The target is immunity protein 30 from Pseudomonadota, or possibly one domain of it. Its site is a mostly helical surface with adjoining loops, and the binder is a 64-residue miniprotein.

Target sequence: MNRIDLINQLAAISQSDDIIELTAALIDSLSSSSPGVEMLDPILRFMESHPDWDFGLPGPLVHFVEKFYRRGYEEELLKSVQRRPTAHTAWMLNRIINGEKDAITKAKLIGVMQNASQNPSIDSATLERINHFLSLHQQ

Starting binder: MEYTEEQLIAIAKKAIEIFEKNGEGQEDTVASFKYYLKRGEVDMIEYVLNSMQEEELQEVLKQL

Predicted starting complex, target first:
């Protein structure tokens, strides 16, 4: 599966009760082709385009993207959050913040989440989640 | 790195047990551990473990 095929298959998914099953099947197909980090961007942009869709807890798309941890995932996530945060990507950023041991780097990541709360395109559910996460890091 | 593969699996299973009983707000962590355990993706178990609060991890370790 190449990037264009992935984009087309993502675009064919509709908001429905089957979305977890459909995204799981797509991710299984994608994973069998030994995908590189370049496949994260279309998945992240798909989530950015559907901020009110529930992709799971956290679901197959999030699990796939996080598998690139220490292999380019962190950079792609930050770009996505800066473009347009969602409830899922804010949660993903919060997981990175929780795991960060370096105080300077941790403060920079919290700053990214603070800036995301000011994004002019932010939806109310995403803002509420970001504000909750920010409250956990005030101490 | 600091845990063997067998230790990571044991930690994940124990965390699921503890957090399903008394872990309000830990649903995402439990779901992630279950997902990666089912798929045998032990490096991702380490990632989820490293994203836990220190107090939560220590509680799991005490009960191993």
């Amino acid at each position: 599966m190449n990037r264009i095929d992935l984009i087309n298959q993502l675009a064919a998914i509709s908001q429905s009760d089957d979305i977890i099953e459909l995204t799981a099947a797509l991710i299984d197909s994608l994973s069998s082709s030994s995908p590189g980090v370049e496949m994260l961007d279309p998945i992240l942009r798909f989530m950015e385009s559907h901020p009110d869709w529930d992709f799971g807890l956290p679901g197959p798309l999030v699990h796939f993207v996080e598998k690139f941890y220490r292999r380019g995932y962190e950079e792609e996530l930050l770009k996505s959050v800066q473009r347009r945060p969602t409830a899922h990507t804010a949660w993903m950023l919060n997981r990175i913040i929780n795991g960060e041991k370096d105080a300077i780097t941790k403060a920079k990541l919290i700053g990214v989440m603070q800036n995301a709360s000011q994004n002019p395109s932010i939806d109310s559910a995403t803002l509420e989640r970001i504000n909750h996460f920010l409250s956990l890091h005030q101490q | 790195m600091e845990y063997t593969e067998e230790q990571l699996i044991a930690i994940a299973k124990k965390a699921i047990e503890i957090f399903e009983k008394n872990g309000e707000g830990q649903e995402d962590t439990v779901a992630s551990f279950k997902y990666y355990l089912k798929r045998g993706e032990v490096d991702m178990i380490e990632y989820v473990l490293n994203s836990m609060q220190e107090e939560e991890l220590q509680e799991v370790l005490k009960q191993l």

All structures and binding effects here are computed, and none is measured. Residues I name from Leu57 upward are the target's, and lower numbers are the binder's.

On the starting binder's second helix, Asp28 rests against Leu57 and Trp91 and hydrogen-bonds to the latter. Ser32 hydrogen-bonds to Arg95, Tyr35 lies against His63, and Tyr36 bonds to that histidine's backbone. Glu41, in a loop, forms a salt bridge with Lys67. On the third helix, Met44, Tyr47 and Ser51 together cover Glu66, Lys67, Tyr69 and Arg95. Each trial is built on and compared with the best design so far, the template.

The first trial puts proline in place of Gly23, a loop residue with no lasting target contact. Swap it in and the binder is predicted to bind much like the template, which stays. Proline makes no contact either, and the loop apparently tolerates its stiffer backbone.

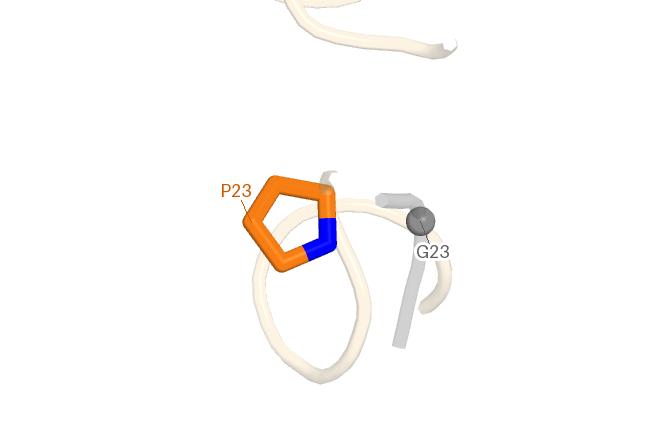
Proline in place of Gly23, old side chain gray and new one orange, with no target residue (otherwise blue) near enough to draw. Dashes in these pictures mark polar contacts in a single prediction; some don't hold up in repeat predictions, and the text doesn't count them.

Next is aspartate in place of Glu54, on the fourth helix and without a steady partner. Per the model, this probably leaves recognition intact, and the template is unchanged. The shorter acid keeps the charge and also finds no partner. A salt bridge appears between Asp28 and the target's Arg129, without evident benefit.

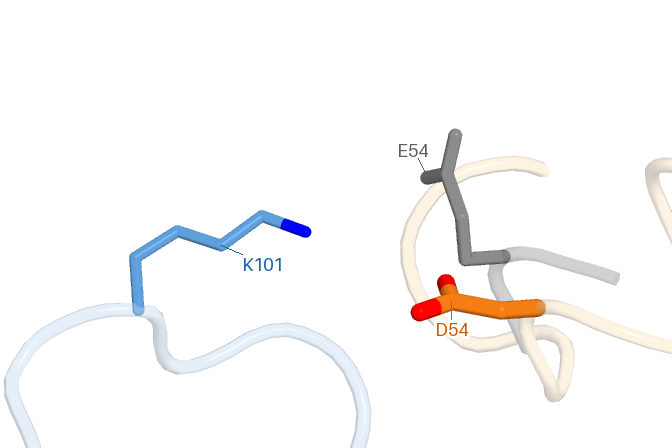
Aspartate in place of Glu54, with the target's Lys101.

Now take serine in place of Tyr35 and proline in place of Ser51, residues that lean on His63 and Arg95 respectively. Adding this pair should make binding far weaker. The model cannot place the binder reliably. Losing an aromatic ring and putting proline in a helix are both plausible causes.

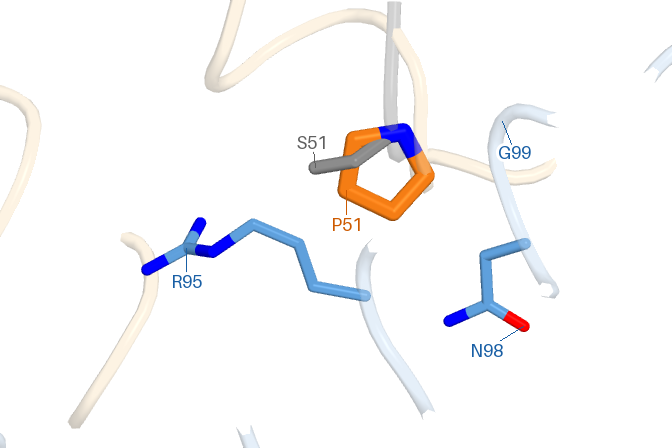
Proline in place of Ser51, laid onto the template's pose, with the target's Arg95, Asn98 and Gly99.

Histidine in place of Ser32 and glutamine in place of Ser51 alter two neighbours of the target's Arg95. I'd call the pair neutral for predicted binding, so it isn't kept. His32 meets Pro58 and Arg95 and hydrogen-bonds to Glu66, while Gln51 stays against Arg95. The binder shifts, trading some contacts for others, and the changes may simply cancel.

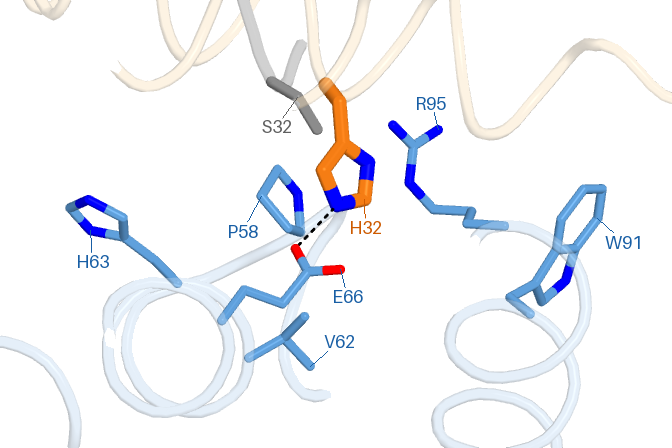
Histidine in place of Ser32, with target residues including Pro58, Glu66 and Arg95.

Threonine in place of Tyr35 comes with glutamine in place of Glu41, changing the ring on His63 and the acid paired with Lys67. Swap these in and you get a far weaker predicted binder, with no dependable bound arrangement. Threonine offers little surface and glutamine has no charge, so either could be responsible.

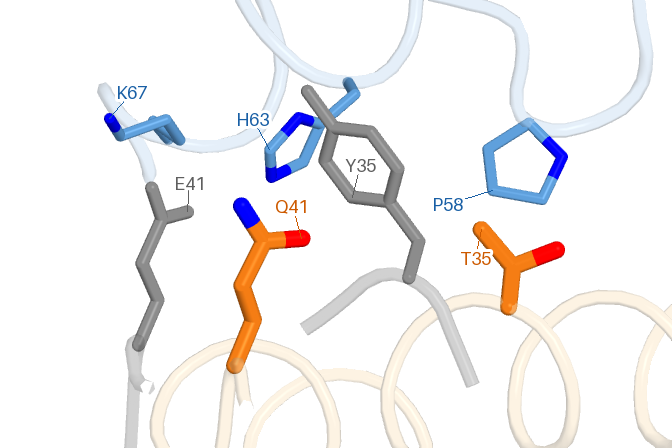
Glutamine in place of Glu41 and threonine in place of Tyr35, with the target's Pro58, His63 and Lys67.

Another trial uses lysine in place of Ala31, which grazes Leu57, and histidine in place of Tyr47, which hydrogen-bonds to Glu66 and lies against it, Tyr69 and Arg95. Per the model, this probably impairs recognition. His47 keeps those contacts, and Lys31 only brushes Leu57 and Pro58. New contacts form around Asn50 and Ser51, but Asp28 and Ser32 lose their hydrogen bonds to Trp91 and Arg95, which may cost more.

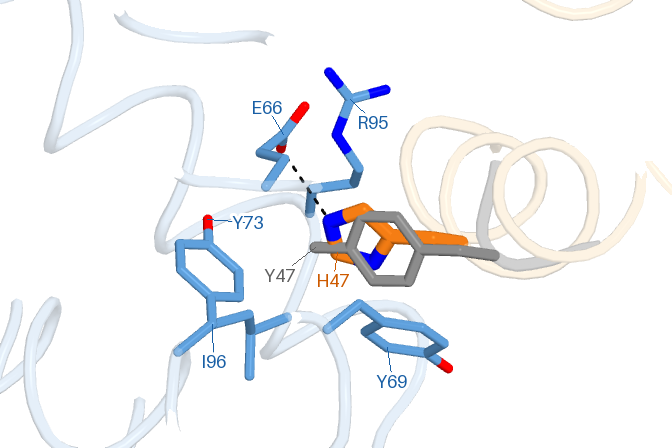
Histidine in place of Tyr47, with target residues including Glu66, Tyr69 and Arg95.

Serine in place of Tyr35 returns, now with asparagine in place of Met44. The tyrosine covers His63, and the methionine spans Glu66 and Lys67. Adding both should make binding much weaker, and no trustworthy complex emerges. Both mutations remove nonpolar surface. All three variants lacking Tyr35 fare this way, which implicates the ring, although each carries a second mutation.

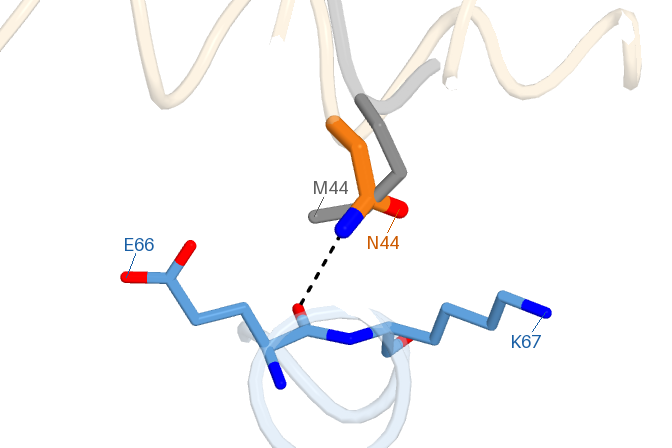
Asparagine in place of Met44, with the target's Glu66 and Lys67.

Consider asparagine in place of Arg39, which has no stable contact, plus leucine in place of Tyr47, the ring against Glu66, Tyr69 and Arg95. I'd call this neutral for modelled binding, and the template stands. Leucine reaches the same residues without the hydrogen bond, suggesting that bond is dispensable here. Elsewhere, gains at Leu57 may offset losses such as Asp28's bond to Trp91.

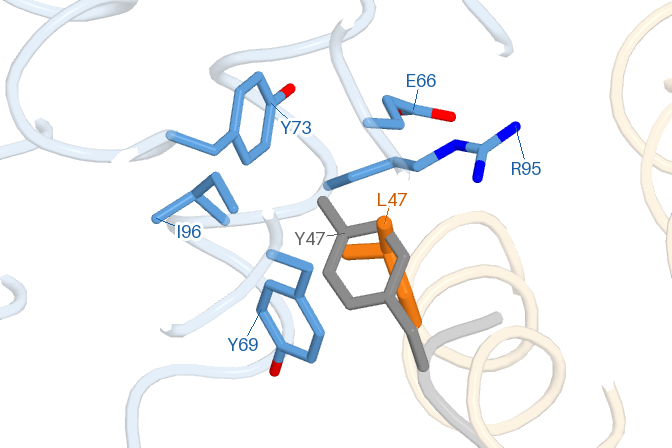
Leucine in place of Tyr47, with target residues including Glu66, Tyr69 and Arg95.

Arginine in place of Tyr47 changes that same ring, alongside phenylalanine in place of Asn50, which skims Asn98 and Gly99. Swap them in and the binder ends up weaker in the prediction. Arg47 holds only Tyr69, forming no salt bridge with Glu66, and Phe50 still only skims its neighbours. Reduced packing at position 47 is a reasonable suspect.

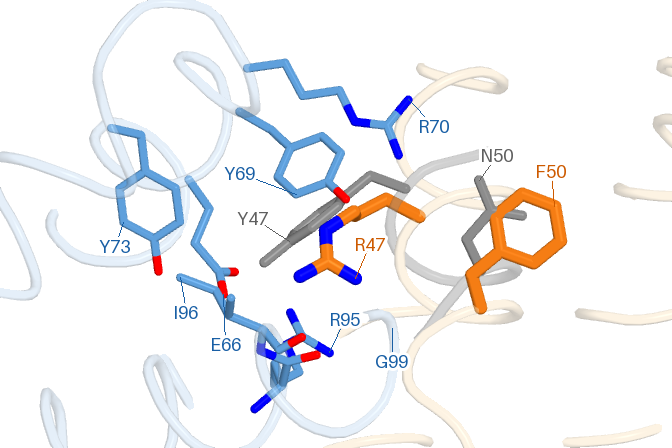
Arginine in place of Tyr47 and phenylalanine in place of Asn50, with target residues including Glu66, Tyr69, Arg95 and Gly99.

Lysine in place of Leu8 and isoleucine in place of Thr29 fall on the first and second helices, neither in steady contact with the target. Per the model, the pair probably enhances recognition, and it becomes the template. The contacts don't explain why, since neither new residue engages the target and Asp28 slips off Leu57. An effect on the binder's own fold is possible.

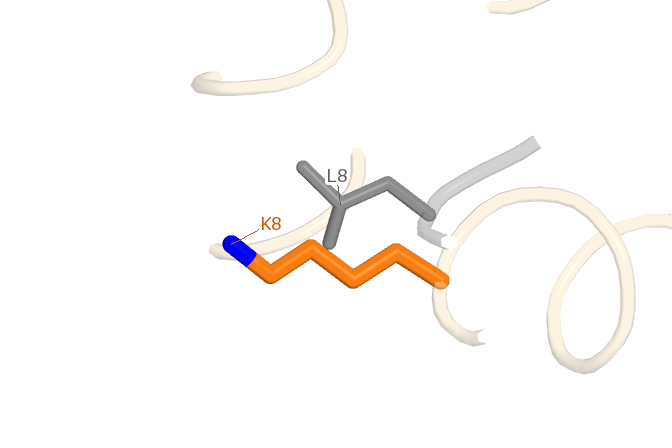
Lysine in place of Leu8, with no target residue near enough to draw.

On this template comes glutamate in place of Met1, which has no target partner, with leucine in place of Tyr47, still against Glu66, Tyr69 and Arg95. Adding these should make binding far weaker. Yet Leu47 keeps those neighbours and Glu1 engages nothing, so the contacts give no explanation. Since leucine is tolerated in the earlier trial, the accompanying mutation or the changed template may matter.

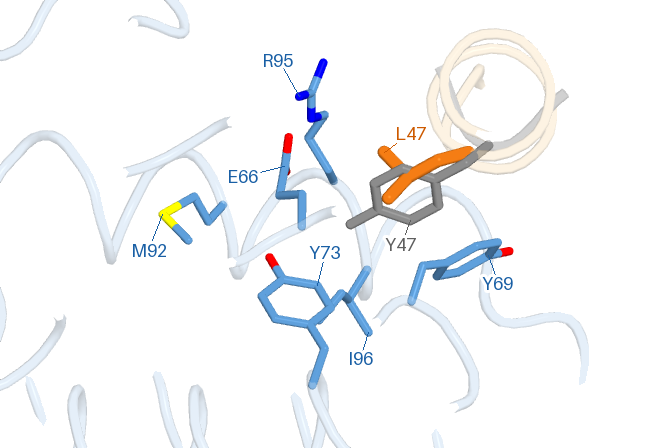
Leucine in place of Tyr47, with target residues including Glu66, Tyr69, Met92 and Arg95.

Then there is alanine in place of both Glu27, which grazes Leu57, and Tyr36, which bonds to the backbone of His63. I'd call this a predicted loser for binding. Ala27 still grazes Leu57, but Ala36 loses touch with the target, and the binder's Arg39 sits near the target's Lys67. The missing bond and the repulsion between positive charges could both contribute.

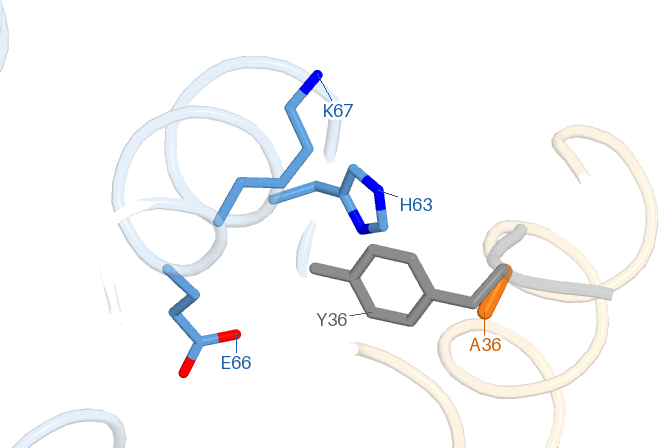
Alanine in place of Tyr36, with the target's His63, Glu66 and Lys67.

Histidine in place of Arg39, still without a steady partner, is paired with isoleucine in place of Tyr47, which covers Glu66, Tyr69 and Arg95. Swap them in and the computed result is a much weaker binder. His39 makes no lasting contact, and Ile47 keeps Tyr69 and Arg95 but loses Glu66. A beta-branched side chain may fit this helical position poorly, though the trial doesn't isolate it.

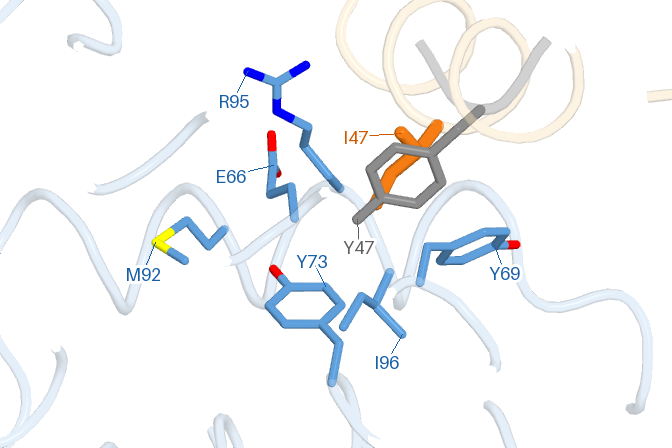
Isoleucine in place of Tyr47, with target residues including Glu66, Tyr69 and Arg95.

Leucine in place of Ser32 and isoleucine in place of Tyr36 change the hydrogen-bond partners of Arg95 and His63. Per the model, recognition probably stays intact, and the template is retained. Leu32 settles against Pro58 and Arg95, while Ile36 hardly reaches His63. The added packing and a salt bridge from Asp28 to Arg95 may make up for the lost bonds.

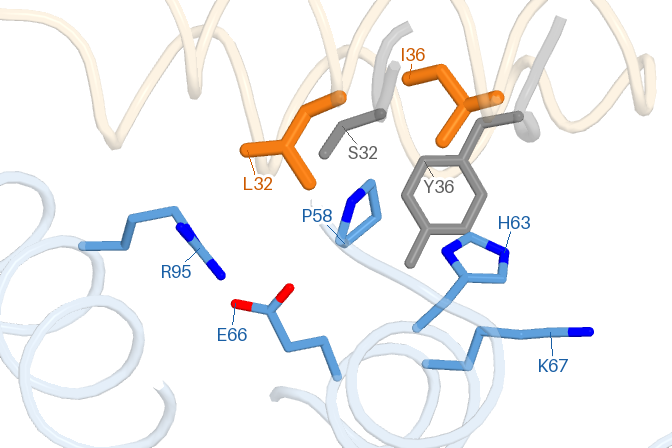
Leucine in place of Ser32 and isoleucine in place of Tyr36, with target residues including Pro58, His63 and Arg95.

Next come isoleucine in place of Val30, which has no regular target contact, and glutamate in place of Tyr36, the partner of His63's backbone. Adding them should make binding tighter, and both join the template. Ile30 stays out of the interface, while Glu36 hydrogen-bonds to His63. Arg39 and Met44 also close onto His63, and Asp28 pairs with Arg129. An acid plausibly suits the area around His63 and Lys67, but Ile30 may share the credit.

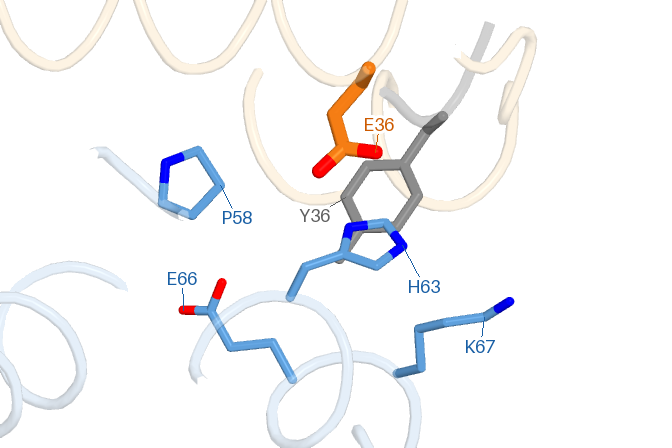
Glutamate in place of Tyr36, with the target's Pro58, His63, Glu66 and Lys67.

Lysine in place of Glu41 is tried with leucine in place of Val48. The glutamate touches His63 and pairs with Lys67, and the valine just brushes Arg95. I'd call this a heavy loser for predicted binding, and the model finds no convincing way to dock it. Charge reversal beside Lys67 is an obvious suspect, though the larger leucine might also crowd its surroundings.

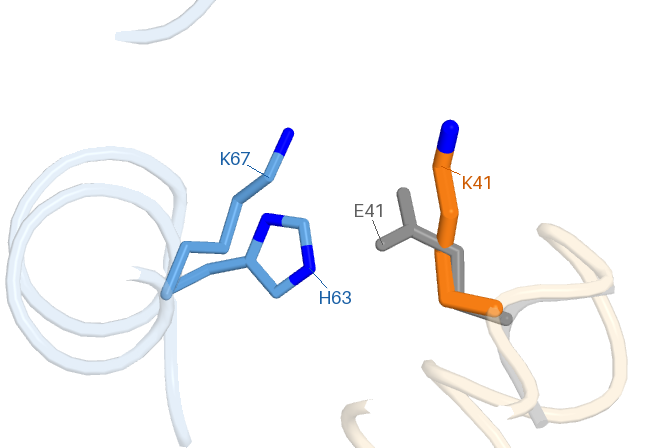
Lysine in place of Glu41, with the target's His63 and Lys67.

Proline in place of Val48 changes only that light contact with Arg95. Swap it in and the binder is expected to end up far weaker. Pro48 has no steady target contact, and Arg39 leaves His63, although Tyr47 regains Arg95. Proline lacks the backbone amide hydrogen that a helix relies on, so it probably distorts the third helix.

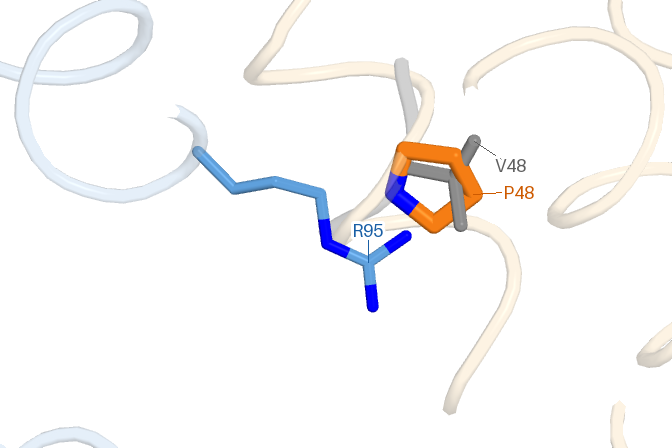
Proline in place of Val48, with the target's Arg95.

One position along is isoleucine in place of Leu49, which makes no persistent target contact. Per the model, this probably enhances recognition, and it enters the template. Ile49 doesn't engage the target either, but the neighbouring Asn50 gains a backbone-to-backbone hydrogen bond with the target's Gly99. Repacking within the binder may position the end of this helix more favorably.

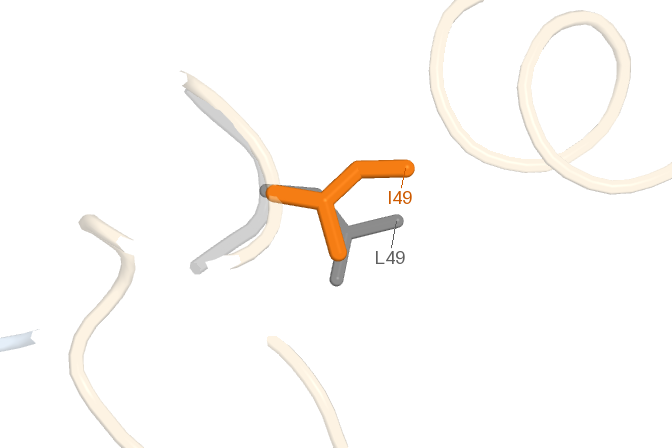
Isoleucine in place of Leu49, with no target residue near enough to draw.

Glutamate in place of Tyr47 replaces a ring now resting on Glu66 and Tyr69. Adding it should make binding far weaker, so tyrosine stays. Glu47 keeps only Tyr69, and the bond from Asn50 to Gly99 disappears. Repulsion from Glu66 may add to the lost packing, but the arginine variant also does poorly, so charge is unlikely to be the whole story.

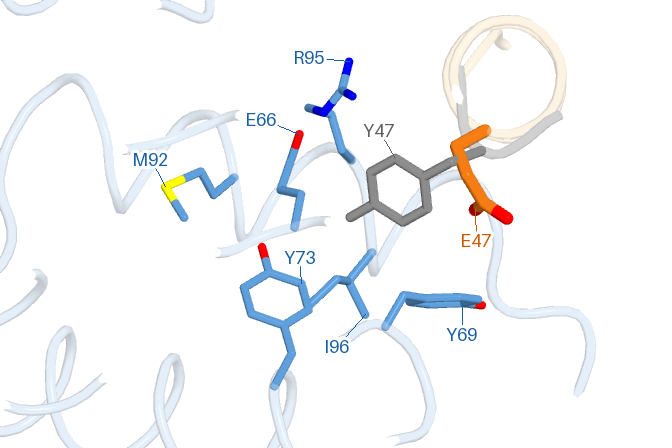
Glutamate in place of Tyr47, with target residues including Glu66, Tyr69 and Arg95.

The best design overall carries lysine in place of Leu8, isoleucine in place of each of Thr29, Val30 and Leu49, and glutamate in place of Tyr36. It is predicted to bind far better than the starting binder, with a confidently modelled interface.

Final binder: MEYTEEQKIAIAKKAIEIFEKNGEGQEDIIASFKYELKRGEVDMIEYVINSMQEEELQEVLKQL

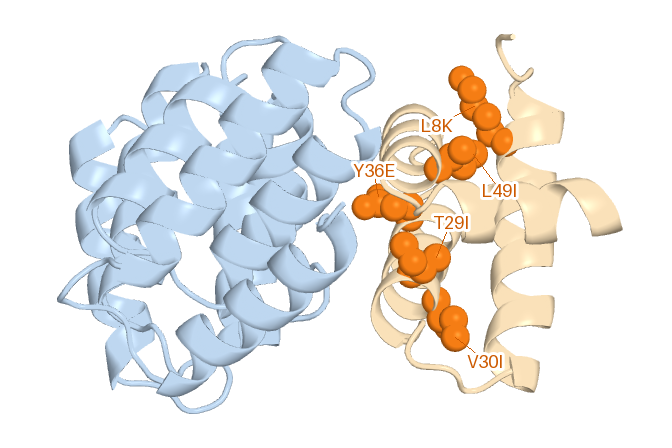
The whole final complex, with the target pale blue, the binder pale orange and the side chains that differ from the start as orange spheres.

So what does this target want? The predictions favor a binder that surrounds His63, using an aromatic ring at position 35 that also covers Pro58 and Gly59, a hydrogen-bonding glutamate at 36, and packing from Arg39. They favor an acid at 41 for Lys67 and a long nonpolar side chain at 44 across His63, Glu66 and Lys67. Much of this rests on paired mutations, so the individual assignments are inferences.

At position 47, tyrosine against Glu66 and Tyr69 is the safest choice: no variant replacing it improves predicted binding, and all that lose its Glu66 contact do worse. On one flank, Asp28 engages Leu57, Trp91 and Arg129, while position 32 seems to accept polar or nonpolar partners for Arg95. On the other, Gln53 and the backbone at 50 and 51 provide hydrogen bonds to Asn98 and Gly99.

The predictions argue against proline in the third helix, small polar residues at 35, a positive charge at 41 and either charge at 47. They also reward attention to the residues behind the interface, since four of the five retained mutations make no steady contact with the target.